# Tuning an antibody Fv against an enamine/imine deaminase

The target is an enamine/imine deaminase from Alcaligenaceae: MKTWEPRRLAPPAGHYAYAVQTGNLVYLSGVLPDLARGSDFAVQFGTCFERIEAILAEGGLDLSHLVQCTVYLSDITLWDEFNRLYRERLGAHRCARTVVPVGALHFGALIEVQAVAEAIPSTAA

The starting antibody Fv, with heavy and light variable domains: VH: QVQLQESGPGLVKPSETLSVTCTVSGGSISTAGVAWGWIRQPPGKGLEWIGSIFNAVSTLYNPSLKSRVTISVDTSKNQFSLKLSSVTAADTAVYYCARGKLISSDEPGFHNTLVFDHWGQGTLVTVSS VL: DIQMTQSPSTLSASVGDSVTITCRASQSIYDALAWYQQKPGKAPKLLIYKADTLESGVPSRFSGSGSGTEFTLTISSLQPDDFATYYCQQFYGDVATFGQGTKLEIK

Predicted structure:
């Protein structure tokens, strides 16, 4: 089991790692959006996935390496917009997905995402 | 243009609950991406953060006060309130409400800071028999 | 908890002087530091955030610097209106703490 040590990102602000790897699976901590950059859902979705991409890049991975996304929404009425943005972002890539409504998220965020990735080198040529 | 005004009891007896309300004008308390905080200042002393509520639902509290403090929102009145239970003379202070904003770091990473860019005038609450 | 220590506690200066106030964090807070000015009987006013970024409407004679654990507020060419108490503040790890304050007095 290996905790990823960030090289480009500042260390996490709390008691967690950005990612923990066991075997070829990489477990990301829950990722919140950057609320300072905007509060509407599309912006929150975008900054949340930018952060996921930044974490994956620490290990040389990208969104094509995702195998699972668990998506927490503070308001289930956002599901249709989430689904549209998610499809646009992932394109042809499909991973295991759960989308579930929850109570209040930290800082009042509308979305939080926990992802699992696979560290096997990409076979895409 | 956002303005905040505290209203409170002035005097509270020991062991009772201190309650202060902040009325927000010139903006909605439900505005996403901002925080609403309570800060107090005992006479002649420094500032102490009590807690903040984010997006009207998510709260963070000063750990030293956490067991005694509740911050709540009334969106219909555009207000947020502080309740501090089991007060003593040490809780005598000017109570400020403030609007907070989250600031992203310029460094790569996910840490944020919270700053308070608009403050009410403060209201003195004295805890005395 | 991250403790914030300001120095000096009190500072005497004359109009036209330049002064520096120091704030130290008990652990790294990167650039996550704000400075406030408070005049007697008034609420604090945000001056600087993110260590060195001036809040809108704040005179350019105020400046901030530092990162990690050491931060400074510099006020160049002091004006009569600048004699006040100054507080630093951090919010790292979901807890806000203020320094104990530095009182800037007229000499």
């Amino acid at each position: 089991m290996k905790t990823w040590e960030p090289r480009r990102l500042a260390p996490p602000a709390g008691h967690y790692a950005y990612a923990v790897q066991t075997g070829n699976l990489v477990y990301l901590s829950g990722v919140l959006p950057d609320l300072a950059r905007g509060s509407d859902f599309a912006v929150q979705f975008g900054t949340c996935f930018e952060r996921i991409e930044a974490i994956l890049a620490e290990g040389g991975l990208d969104l094509s390496h995702l195998v699972q996304c668990t998506v927490y929404l503070s308001d289930i009425t956002l599901w249709d917009e989430f689904n549209r943005l998610y499809r646009e972002r992932l394109g042809a890539h499909r991973c295991a997905r759960t989308v579930v409504p929850v109570g209040a998220l930290h800082f009042g965020a509308l979305i939080e995402v926990q992802a699992v990735a696979e560290a096997i080198p990409s076979t895409a040529a | 243009q956002v303005q905040l005004q505290e209203s409170g009891p002035g005097l509270v007896k020991p062991s009772e609950t201190l309650s202060v309300t902040c009325t927000v004008s010139g903006g909605s308390i439900s505005t996403a991406g901002v925080a609403w905080g309570w800060i107090r200042q005992p006479p002649g002393k420094g500032l102490e953060w009590i807690g903040s509520i984010f997006n009207a639902v998510s709260t963070l509290y000063n750990p030293s006060l956490k067991s005694r403090v509740t911050i709540s929102v009334d969106t219909s009145k555009n207000q947020f309130s502080l309740k501090l239970s089991s007060v003593t003379a040490a809780d005598t202070a000017v109570y400020y409400c403030a609007r907070g904003k989250l600031i992203s770091s310029d460094e790569p990473g996910f840490h944020n800071t919270l700053v308070f860019d608009h403050w009410g005038q403060g209201t003195l609450v004295t805890v005395s028999s | 908890d991250i403790q914030m220590t300001q120095s000096p506690s009190t500072l005497s200066a004359s109009v036209g002087d330049s002064v520096t106030i120091t704030c130290r964090a008990s652990q790294s807070i990167y650039d996550a530091l704000a400075w406030y000015q408070q005049k007697p009987g008034k609420a604090p006013k945000l001056l600087i955030y993110k260590a060195d970024t001036l809040e809108s409407g704040v005179p350019s004679r105020f400046s901030g610097s530092g990162s990690g654990t050491e931060f400074t507020l510099t006020i160049s060419s002091l004006q009569p209106d600048d004699f006040a108490t100054y507080y630093c503040q951090q919010f790292y790890g979901d807890v806000a703490t203020f320094g104990q304050g530095t009182k800037l007095e007229i000499k």

The site is mostly loops. Target Phe107 is surrounded by heavy Phe54, Ser58, Leu60 and Leu102 and light Phe91. The long CDR-H3 passes target Asp34 and Leu35 and sets heavy Phe110 against target Leu9, Tyr18 and the helical Arg51, Ala54 and Ile55. Light Tyr30 and Tyr92 meet the target between Ala10 and Ala13.

Numbering is sequential along each chain, not by an antibody scheme. Antibody residues are marked heavy or light; unmarked residues belong to the target. Every structure and binding effect here is inferred by computation, not observed. Each round modifies the parent sequence, meaning the best design so far, and is compared with it.

## Round 1

Heavy Ala32Gly, heavy Leu102Phe and light Tyr30Trp go in together. The old alanine grazes Ser39, the leucine rests on Leu35 and Phe107, and the tyrosine covers Ala10 and Pro11.

Predicted affinity is higher, and this becomes the parent sequence. Heavy Phe102 extends its packing to Ala36, while the other new residues keep the old partners. Heavy Asn112 now engages Leu35 and the heavy Gly109 backbone bonds to Arg51, although heavy Ser58 lets go of Phe107 and light Asp94 loses its hydrogen bond to His106. The larger ring plausibly fills a hydrophobic gap, but this round cannot apportion credit.

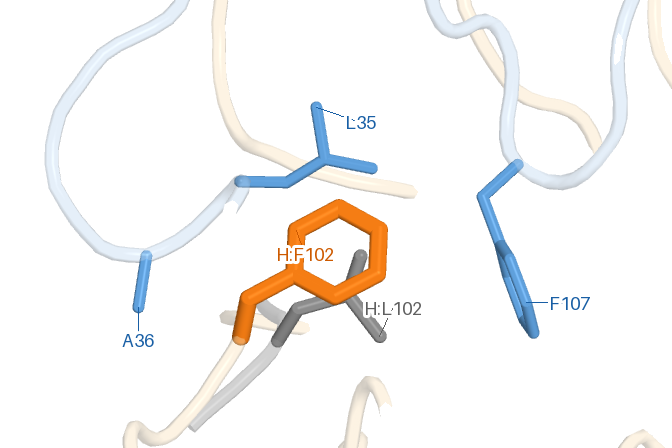
Heavy Leu102Phe beside target Leu35, Ala36 and Phe107, with the old side chain gray, the new one orange and the target blue. These views use one predicted model apiece and draw its polar contacts as dashes; the text counts only contacts that most of the models share.

## Round 2

The substitutions are heavy Phe102Tyr, Phe110Leu and Asn112Phe. In the parent, heavy Phe102 spans Leu35, Ala36 and Phe107, and heavy Phe110 contacts Leu9, Tyr18, Arg51 and Ile55. Heavy Asn112 touches Leu35 and Phe107 and hydrogen-bonds to the Leu35 backbone.

The variant is predicted to bind worse and is dropped. The tyrosine trades packing on Phe107 for a bond to its backbone. The leucine gains Val31 but gives up Leu9 and Arg51, and the new phenylalanine cannot make the side-chain hydrogen bond to Leu35. Any of these losses could contribute.

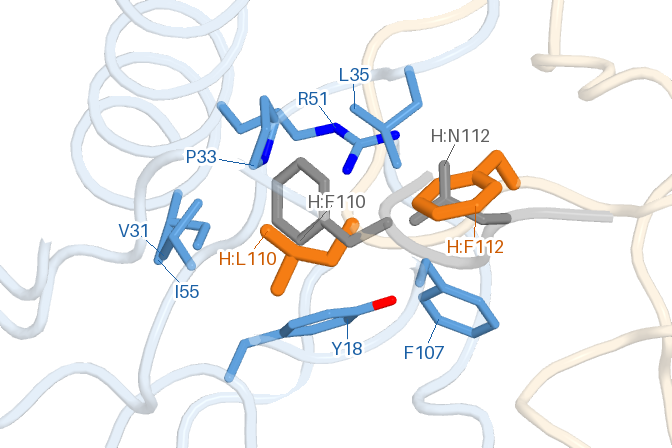
Heavy Phe110Leu and Asn112Phe with target Tyr18, Val31, Leu35, Arg51, Ile55 and Phe107.

## Round 3

Heavy Ile103Leu changes a residue that only brushes Ala36, and heavy Asn112Tyr replaces the amide bonded to the Leu35 backbone.

Predicted affinity is much lower, so the parent stays. The leucine remains peripheral. The tyrosine bonds to Arg51 and the Pro33 and Leu35 backbones, and packs on Asp34 and Phe107 but no longer on Leu35. Meanwhile heavy Phe102 loses Ala36 and heavy Gly109 loses Arg51. The bulky ring may be displacing its neighbours, a cost that added hydrogen bonds need not repay.

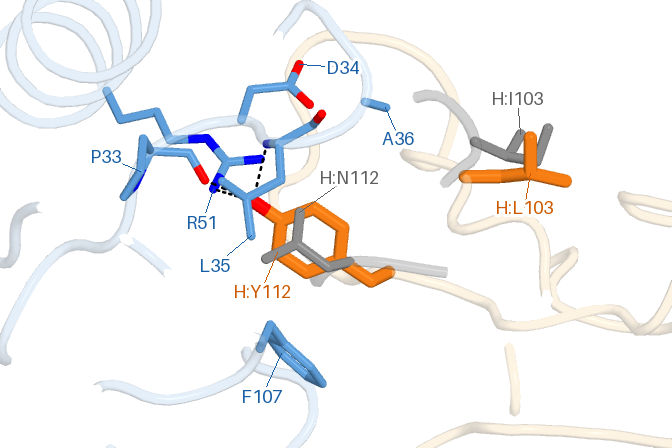
Heavy Asn112Tyr and Ile103Leu with target Pro33, Asp34, Leu35, Ala36, Arg51 and Phe107.

## Round 4

Heavy Phe102Leu, alone, restores the starting residue in place of the ring lying across Leu35, Ala36 and Phe107.

This reversion is predicted to bind worse and is not kept. Leucine reaches Leu35 and Ala36 but misses Phe107, and heavy Asn112 loses its hold on Leu35. The bonds from heavy Ser58 to Phe107 and light Asp94 to His106 return without compensating. This isolates a benefit of phenylalanine, probably its ability to bridge the whole patch.

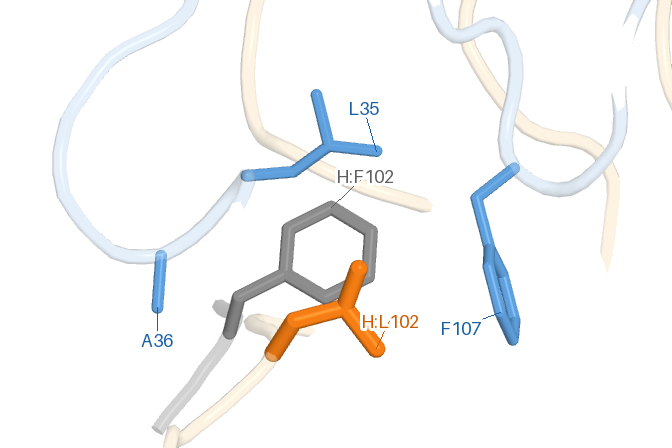
Heavy Phe102Leu with target Leu35, Ala36 and Phe107.

## Round 5

Heavy Ser104Glu is paired with heavy Gly109Pro. The serine hydrogen-bonds to Asp34, and the glycine backbone to Arg51.

Predicted affinity is lower, leaving the parent in place. The glutamate packs on Arg37 but brings a negative charge close to Asp34. The proline loses the Arg51 bond and only skims Ala10 and Tyr18. Charge repulsion and a constrained loop are both reasonable suspects.

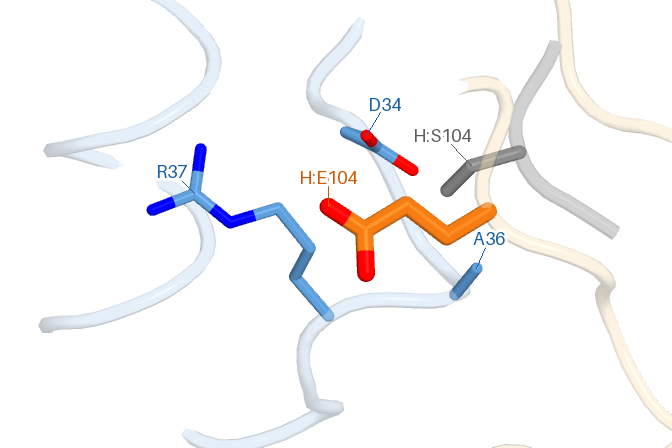
Heavy Ser104Glu near target Asp34, Ala36 and Arg37.

## Round 6

Heavy Ile103Val shortens a side chain in marginal contact with Ala36.

Predicted affinity is essentially unchanged, and the parent is retained. Valine makes the same glancing contact, so the extra carbon of isoleucine seems to contribute little.

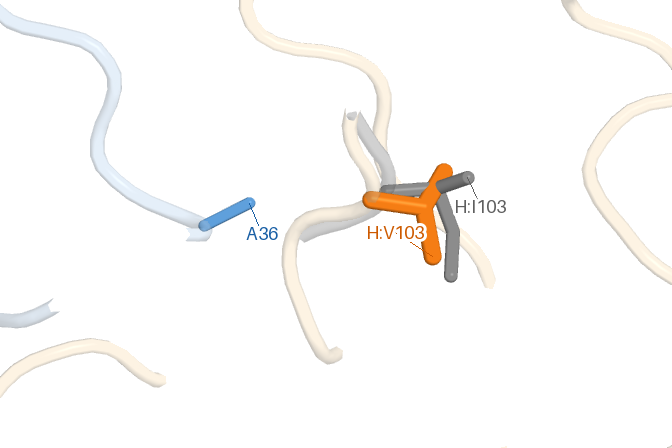
Heavy Ile103Val beside target Ala104's neighbouring-site residue Ala36.

## Round 7

Heavy Val57Leu enlarges a CDR-H2 residue that, in this parent, just reaches Ala104.

The variant is predicted to bind about as well, and valine stays. Leucine sits no more snugly against Ala104, suggesting that there is no pocket here for it to fill.

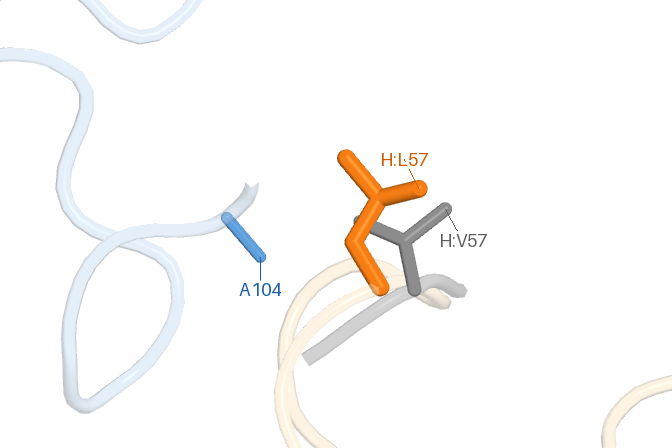
Heavy Val57Leu beside target Ala104.

## Round 8

This round combines heavy Phe54Ile, heavy Gly109Lys and light Tyr92Ile. The phenylalanine leans on Phe107 and the glycine backbone bonds to Arg51. The tyrosine packs on Ala13 and bonds to the Pro11 backbone.

Predicted affinity is far lower, and the set is discarded. Heavy Ile54 still meets Phe107 and heavy Lys109 keeps the backbone bond, but light Ile92 loses Pro11 and scarcely reaches Ala13. That is the clearest loss, though removing a ring beside Phe107 or adding positive charge near Arg51 could also matter.

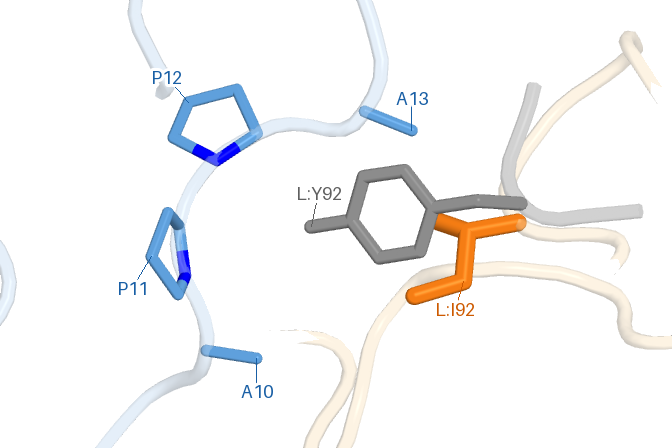
Light Tyr92Ile along target Ala10, Pro11, Pro12 and Ala13.

## Round 9

Heavy Phe54Ile, Asn55Gly and Phe102Glu are made together. Both phenylalanines contact Phe107, heavy Phe102 also covers Leu35 and Ala36, and the asparagine lies against Gly108.

The design is predicted to bind much worse and is set aside. It has no reliable modelled pose, so new contacts cannot be read. A carboxylate on a hydrophobic patch near Asp34 is a plausible liability, but it is not tested alone.

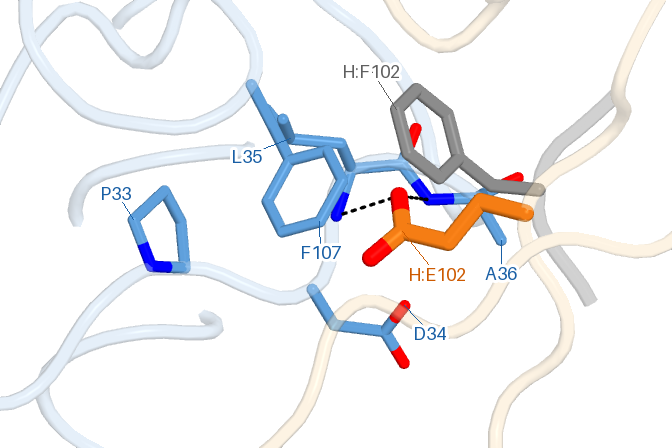
Heavy Phe102Glu with target Pro33, Asp34, Leu35, Ala36 and Phe107.

## Round 10

Heavy Phe102Met puts a flexible hydrophobic chain where the ring bridges Leu35, Ala36 and Phe107.

Predicted affinity is lower, so phenylalanine remains. Methionine keeps Ala36 and Phe107 but misses Leu35, and heavy Asn112 again releases Leu35. In this parent, leucine and methionine each cover only part of the patch, which suggests that shape matters as well as hydrophobicity.

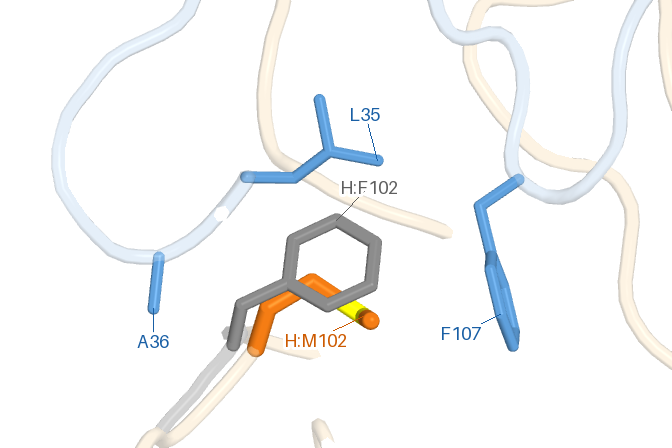
Heavy Phe102Met with target Leu35, Ala36 and Phe107.

## Round 11

Next come heavy Gly32Tyr, Phe102Tyr and Phe110Asp. The glycine sits at the fringe by Ser39, heavy Phe102 on the Leu35 patch, and heavy Phe110 among Leu9, Tyr18, Arg51 and Ile55.

This combination is predicted to bind far worse and goes no further. The model cannot place the antibody with confidence. Aspartate in a largely hydrophobic pocket is probably costly even with Arg51 nearby, and tyrosine may crowd heavy position 32.

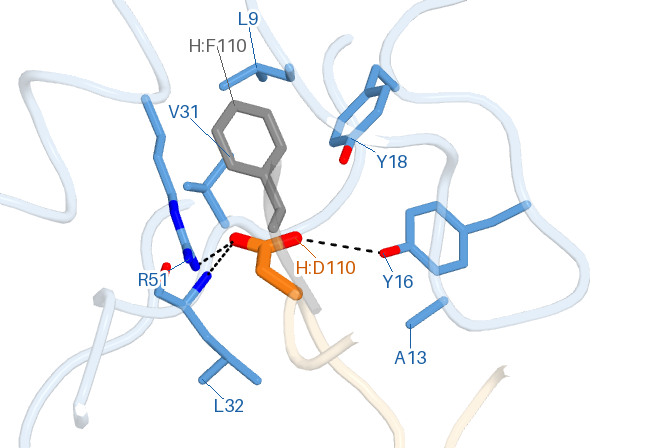
Heavy Phe110Asp with target Leu9, Tyr18, Val31, Leu32 and Arg51.

## Round 12

Heavy Leu60Ile and Ser104Pro join light Asp94Thr. The leucine contacts His106 and Phe107, the serine bonds to Asp34, and the aspartate rests against His106.

Predicted affinity is lower, and the parent stands. The isoleucine keeps only Phe107, while the threonine leaves His106 and just grazes Phe107. The proline loses Asp34, and the heavy Gly109 bond to Arg51 also disappears. Uncovering His106 and stiffening CDR-H3 may each play a part.

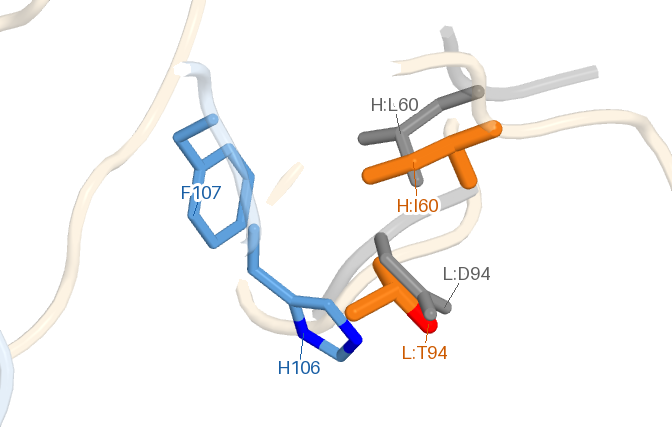
Heavy Leu60Ile and light Asp94Thr with target His106 and Phe107.

## Round 13

Heavy Gly32His adds a side chain near Ser39, and light Phe91Lys replaces a ring that packs on Phe107.

Here predicted affinity is much lower, and neither substitution is kept. No dependable pose emerges. Lysine likely suits the hydrophobic surroundings of Phe107 poorly, though crowding by histidine cannot be excluded.

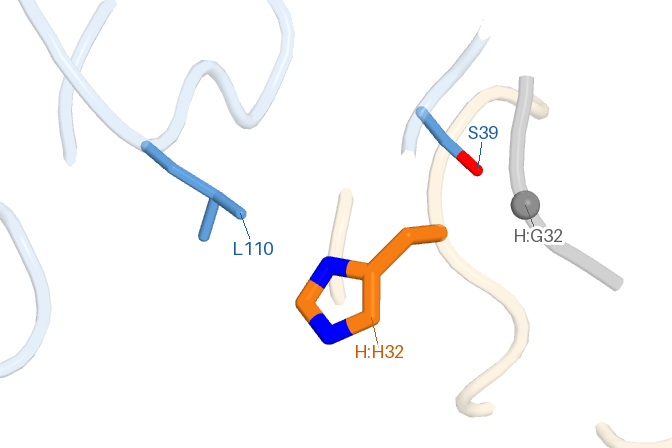
Heavy Gly32His near target Ser39 and Leu110.

## Round 14

Heavy Asn112Gln lengthens the amide side chain that bonds to the Leu35 backbone and packs on Leu35 and Phe107.

It is predicted to bind better and becomes the parent sequence. Glutamine keeps those contacts and also bonds to the Pro33 backbone. Heavy Glu107 and Pro108 settle on Ala10, and heavy Ser58 regains the Phe107 backbone. The bonds from heavy Ser104 to Asp34, heavy Gly109 to Arg51 and light Tyr92 to Pro11 are lost, so they appear dispensable.

Tyrosine reached the same backbone groups in round 3. Glutamine's likely advantage is doing so with a slim side chain that preserves packing on Leu35.

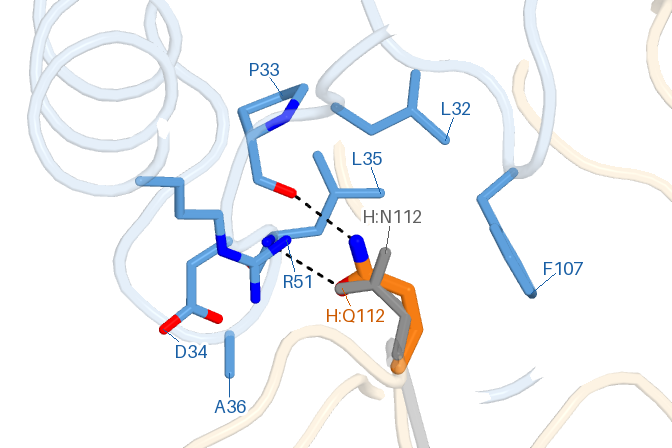
Heavy Asn112Gln with target Pro33, Asp34, Leu35 and Phe107.

## Round 15

Heavy Phe54Leu and Phe102Leu exchange rings that both contact Phe107, the latter also covering Leu35 and Ala36.

Predicted affinity is far lower, and the parent keeps both rings. Heavy Leu54 still touches Phe107, but heavy Leu102 holds only Ala36. Heavy Ser58 loses Leu105 and heavy Leu60 loses His106, despite some new bonds elsewhere. The drop exceeds that of round 4, hinting that heavy Phe54 matters too, although the parents differ.

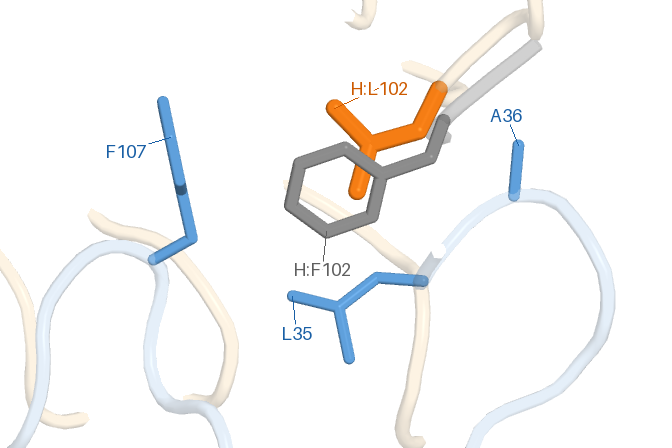
Heavy Phe102Leu with target Leu35, Ala36 and Phe107.

## Round 16

Heavy Ser58Gly accompanies heavy Gly109Leu. The serine bonds to the Leu105 and Phe107 backbones, and the glycine lies loosely near Ala10, Tyr18 and Arg51.

The pair is predicted to bind much worse and is dropped. Heavy Gly58 merely brushes Ala104. Heavy Leu109 packs on Leu9 and takes over the Ala10 backbone bond from heavy Pro108, while heavy Glu107 leaves Ala10 and heavy Gln112 loses Pro33. This looks like a shifted CDR-H3, though glycine may also loosen CDR-H2.

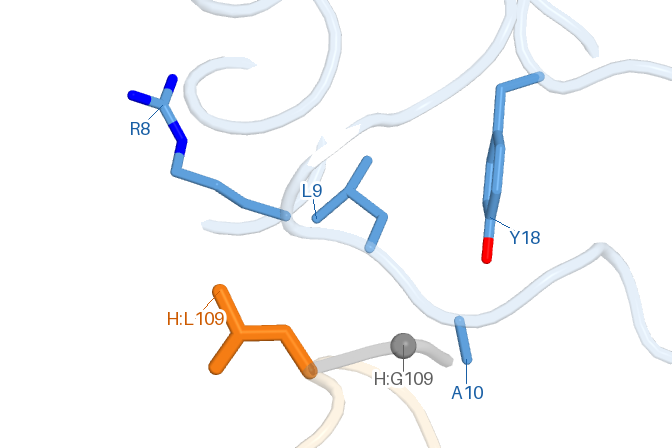
Heavy Gly109Leu with target Arg8, Leu9, Ala10 and Tyr18.

## Round 17

Heavy Ser58Ala removes the hydroxyl from the residue bonded to the Leu105 and Phe107 backbones, and heavy Ile103Val trims the side chain near Ala36.

Predicted affinity is higher, and both are carried forward. Alanine lightly touches Ala104, Leu105 and Gly108, valine stays marginal, and heavy Asn55 gains a bond to the Gly108 backbone. Since valine was neutral in an earlier parent, alanine is the likelier contributor. It may let CDR-H2 seat better without glycine's flexibility, but the contacts do not fully explain the gain.

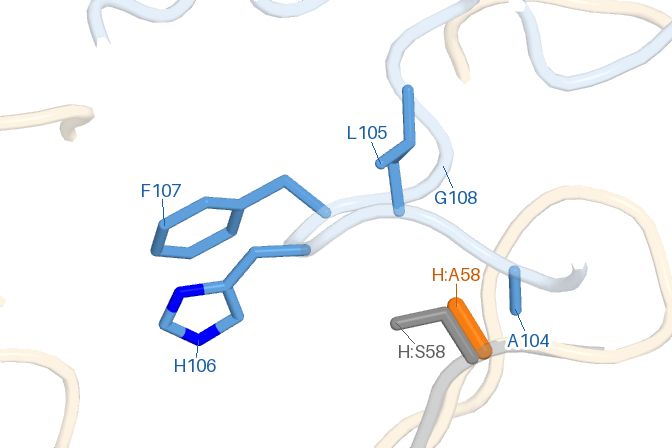
Heavy Ser58Ala beside target Ala104, Leu105, His106, Phe107 and Gly108.

## What this target wants from a binder

The best design comes from round 17: VH: QVQLQESGPGLVKPSETLSVTCTVSGGSISTGGVAWGWIRQPPGKGLEWIGSIFNAVATLYNPSLKSRVTISVDTSKNQFSLKLSSVTAADTAVYYCARGKFVSSDEPGFHQTLVFDHWGQGTLVTVSS VL: DIQMTQSPSTLSASVGDSVTITCRASQSIWDALAWYQQKPGKAPKLLIYKADTLESGVPSRFSGSGSGTEFTLTISSLQPDDFATYYCQQFYGDVATFGQGTKLEIK

It carries heavy Ala32Gly, Ser58Ala, Leu102Phe, Ile103Val and Asn112Gln, plus light Tyr30Trp. Its modelled interface is confident, and it is predicted to bind far better than the starting Fv.

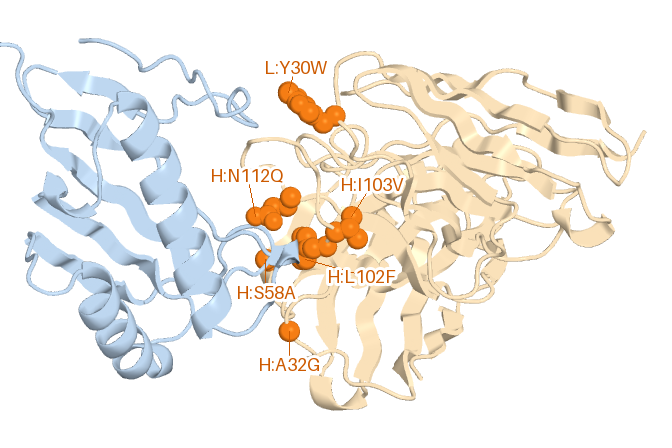
The final complex, with the target pale blue, the binder pale orange and side chains that differ from the start as orange spheres.

The predictions favor a hydrophobic enclosure for target Phe107, built from heavy Phe54, Leu60 and Phe102 and light Phe91. The best-isolated preferences are phenylalanine at heavy 102, spanning Leu35, Ala36 and Phe107, and glutamine at heavy 112, bonding to the Pro33 and Leu35 backbones.

With support only from combined substitutions, they also favor a large hydrophobic ring at heavy 110 for the Leu9, Tyr18, Arg51 and Ile55 pocket, glycine at heavy 109 and alanine at heavy 58. Around the edge, heavy Asn55 bonds to Gly108, light Asp94 to His106, and the heavy Pro108 backbone to Ala10. Heavy 57 and 103 tolerate the modest aliphatic swaps tried alone.

Designs with lower predicted affinity suggest what to avoid: charges at heavy 102, heavy 110 or light 91, an acid next to target Asp34, rings at heavy 32 or 112, proline at heavy 104 or 109, and aliphatic replacements for heavy Phe54, heavy Phe102 or light Tyr92.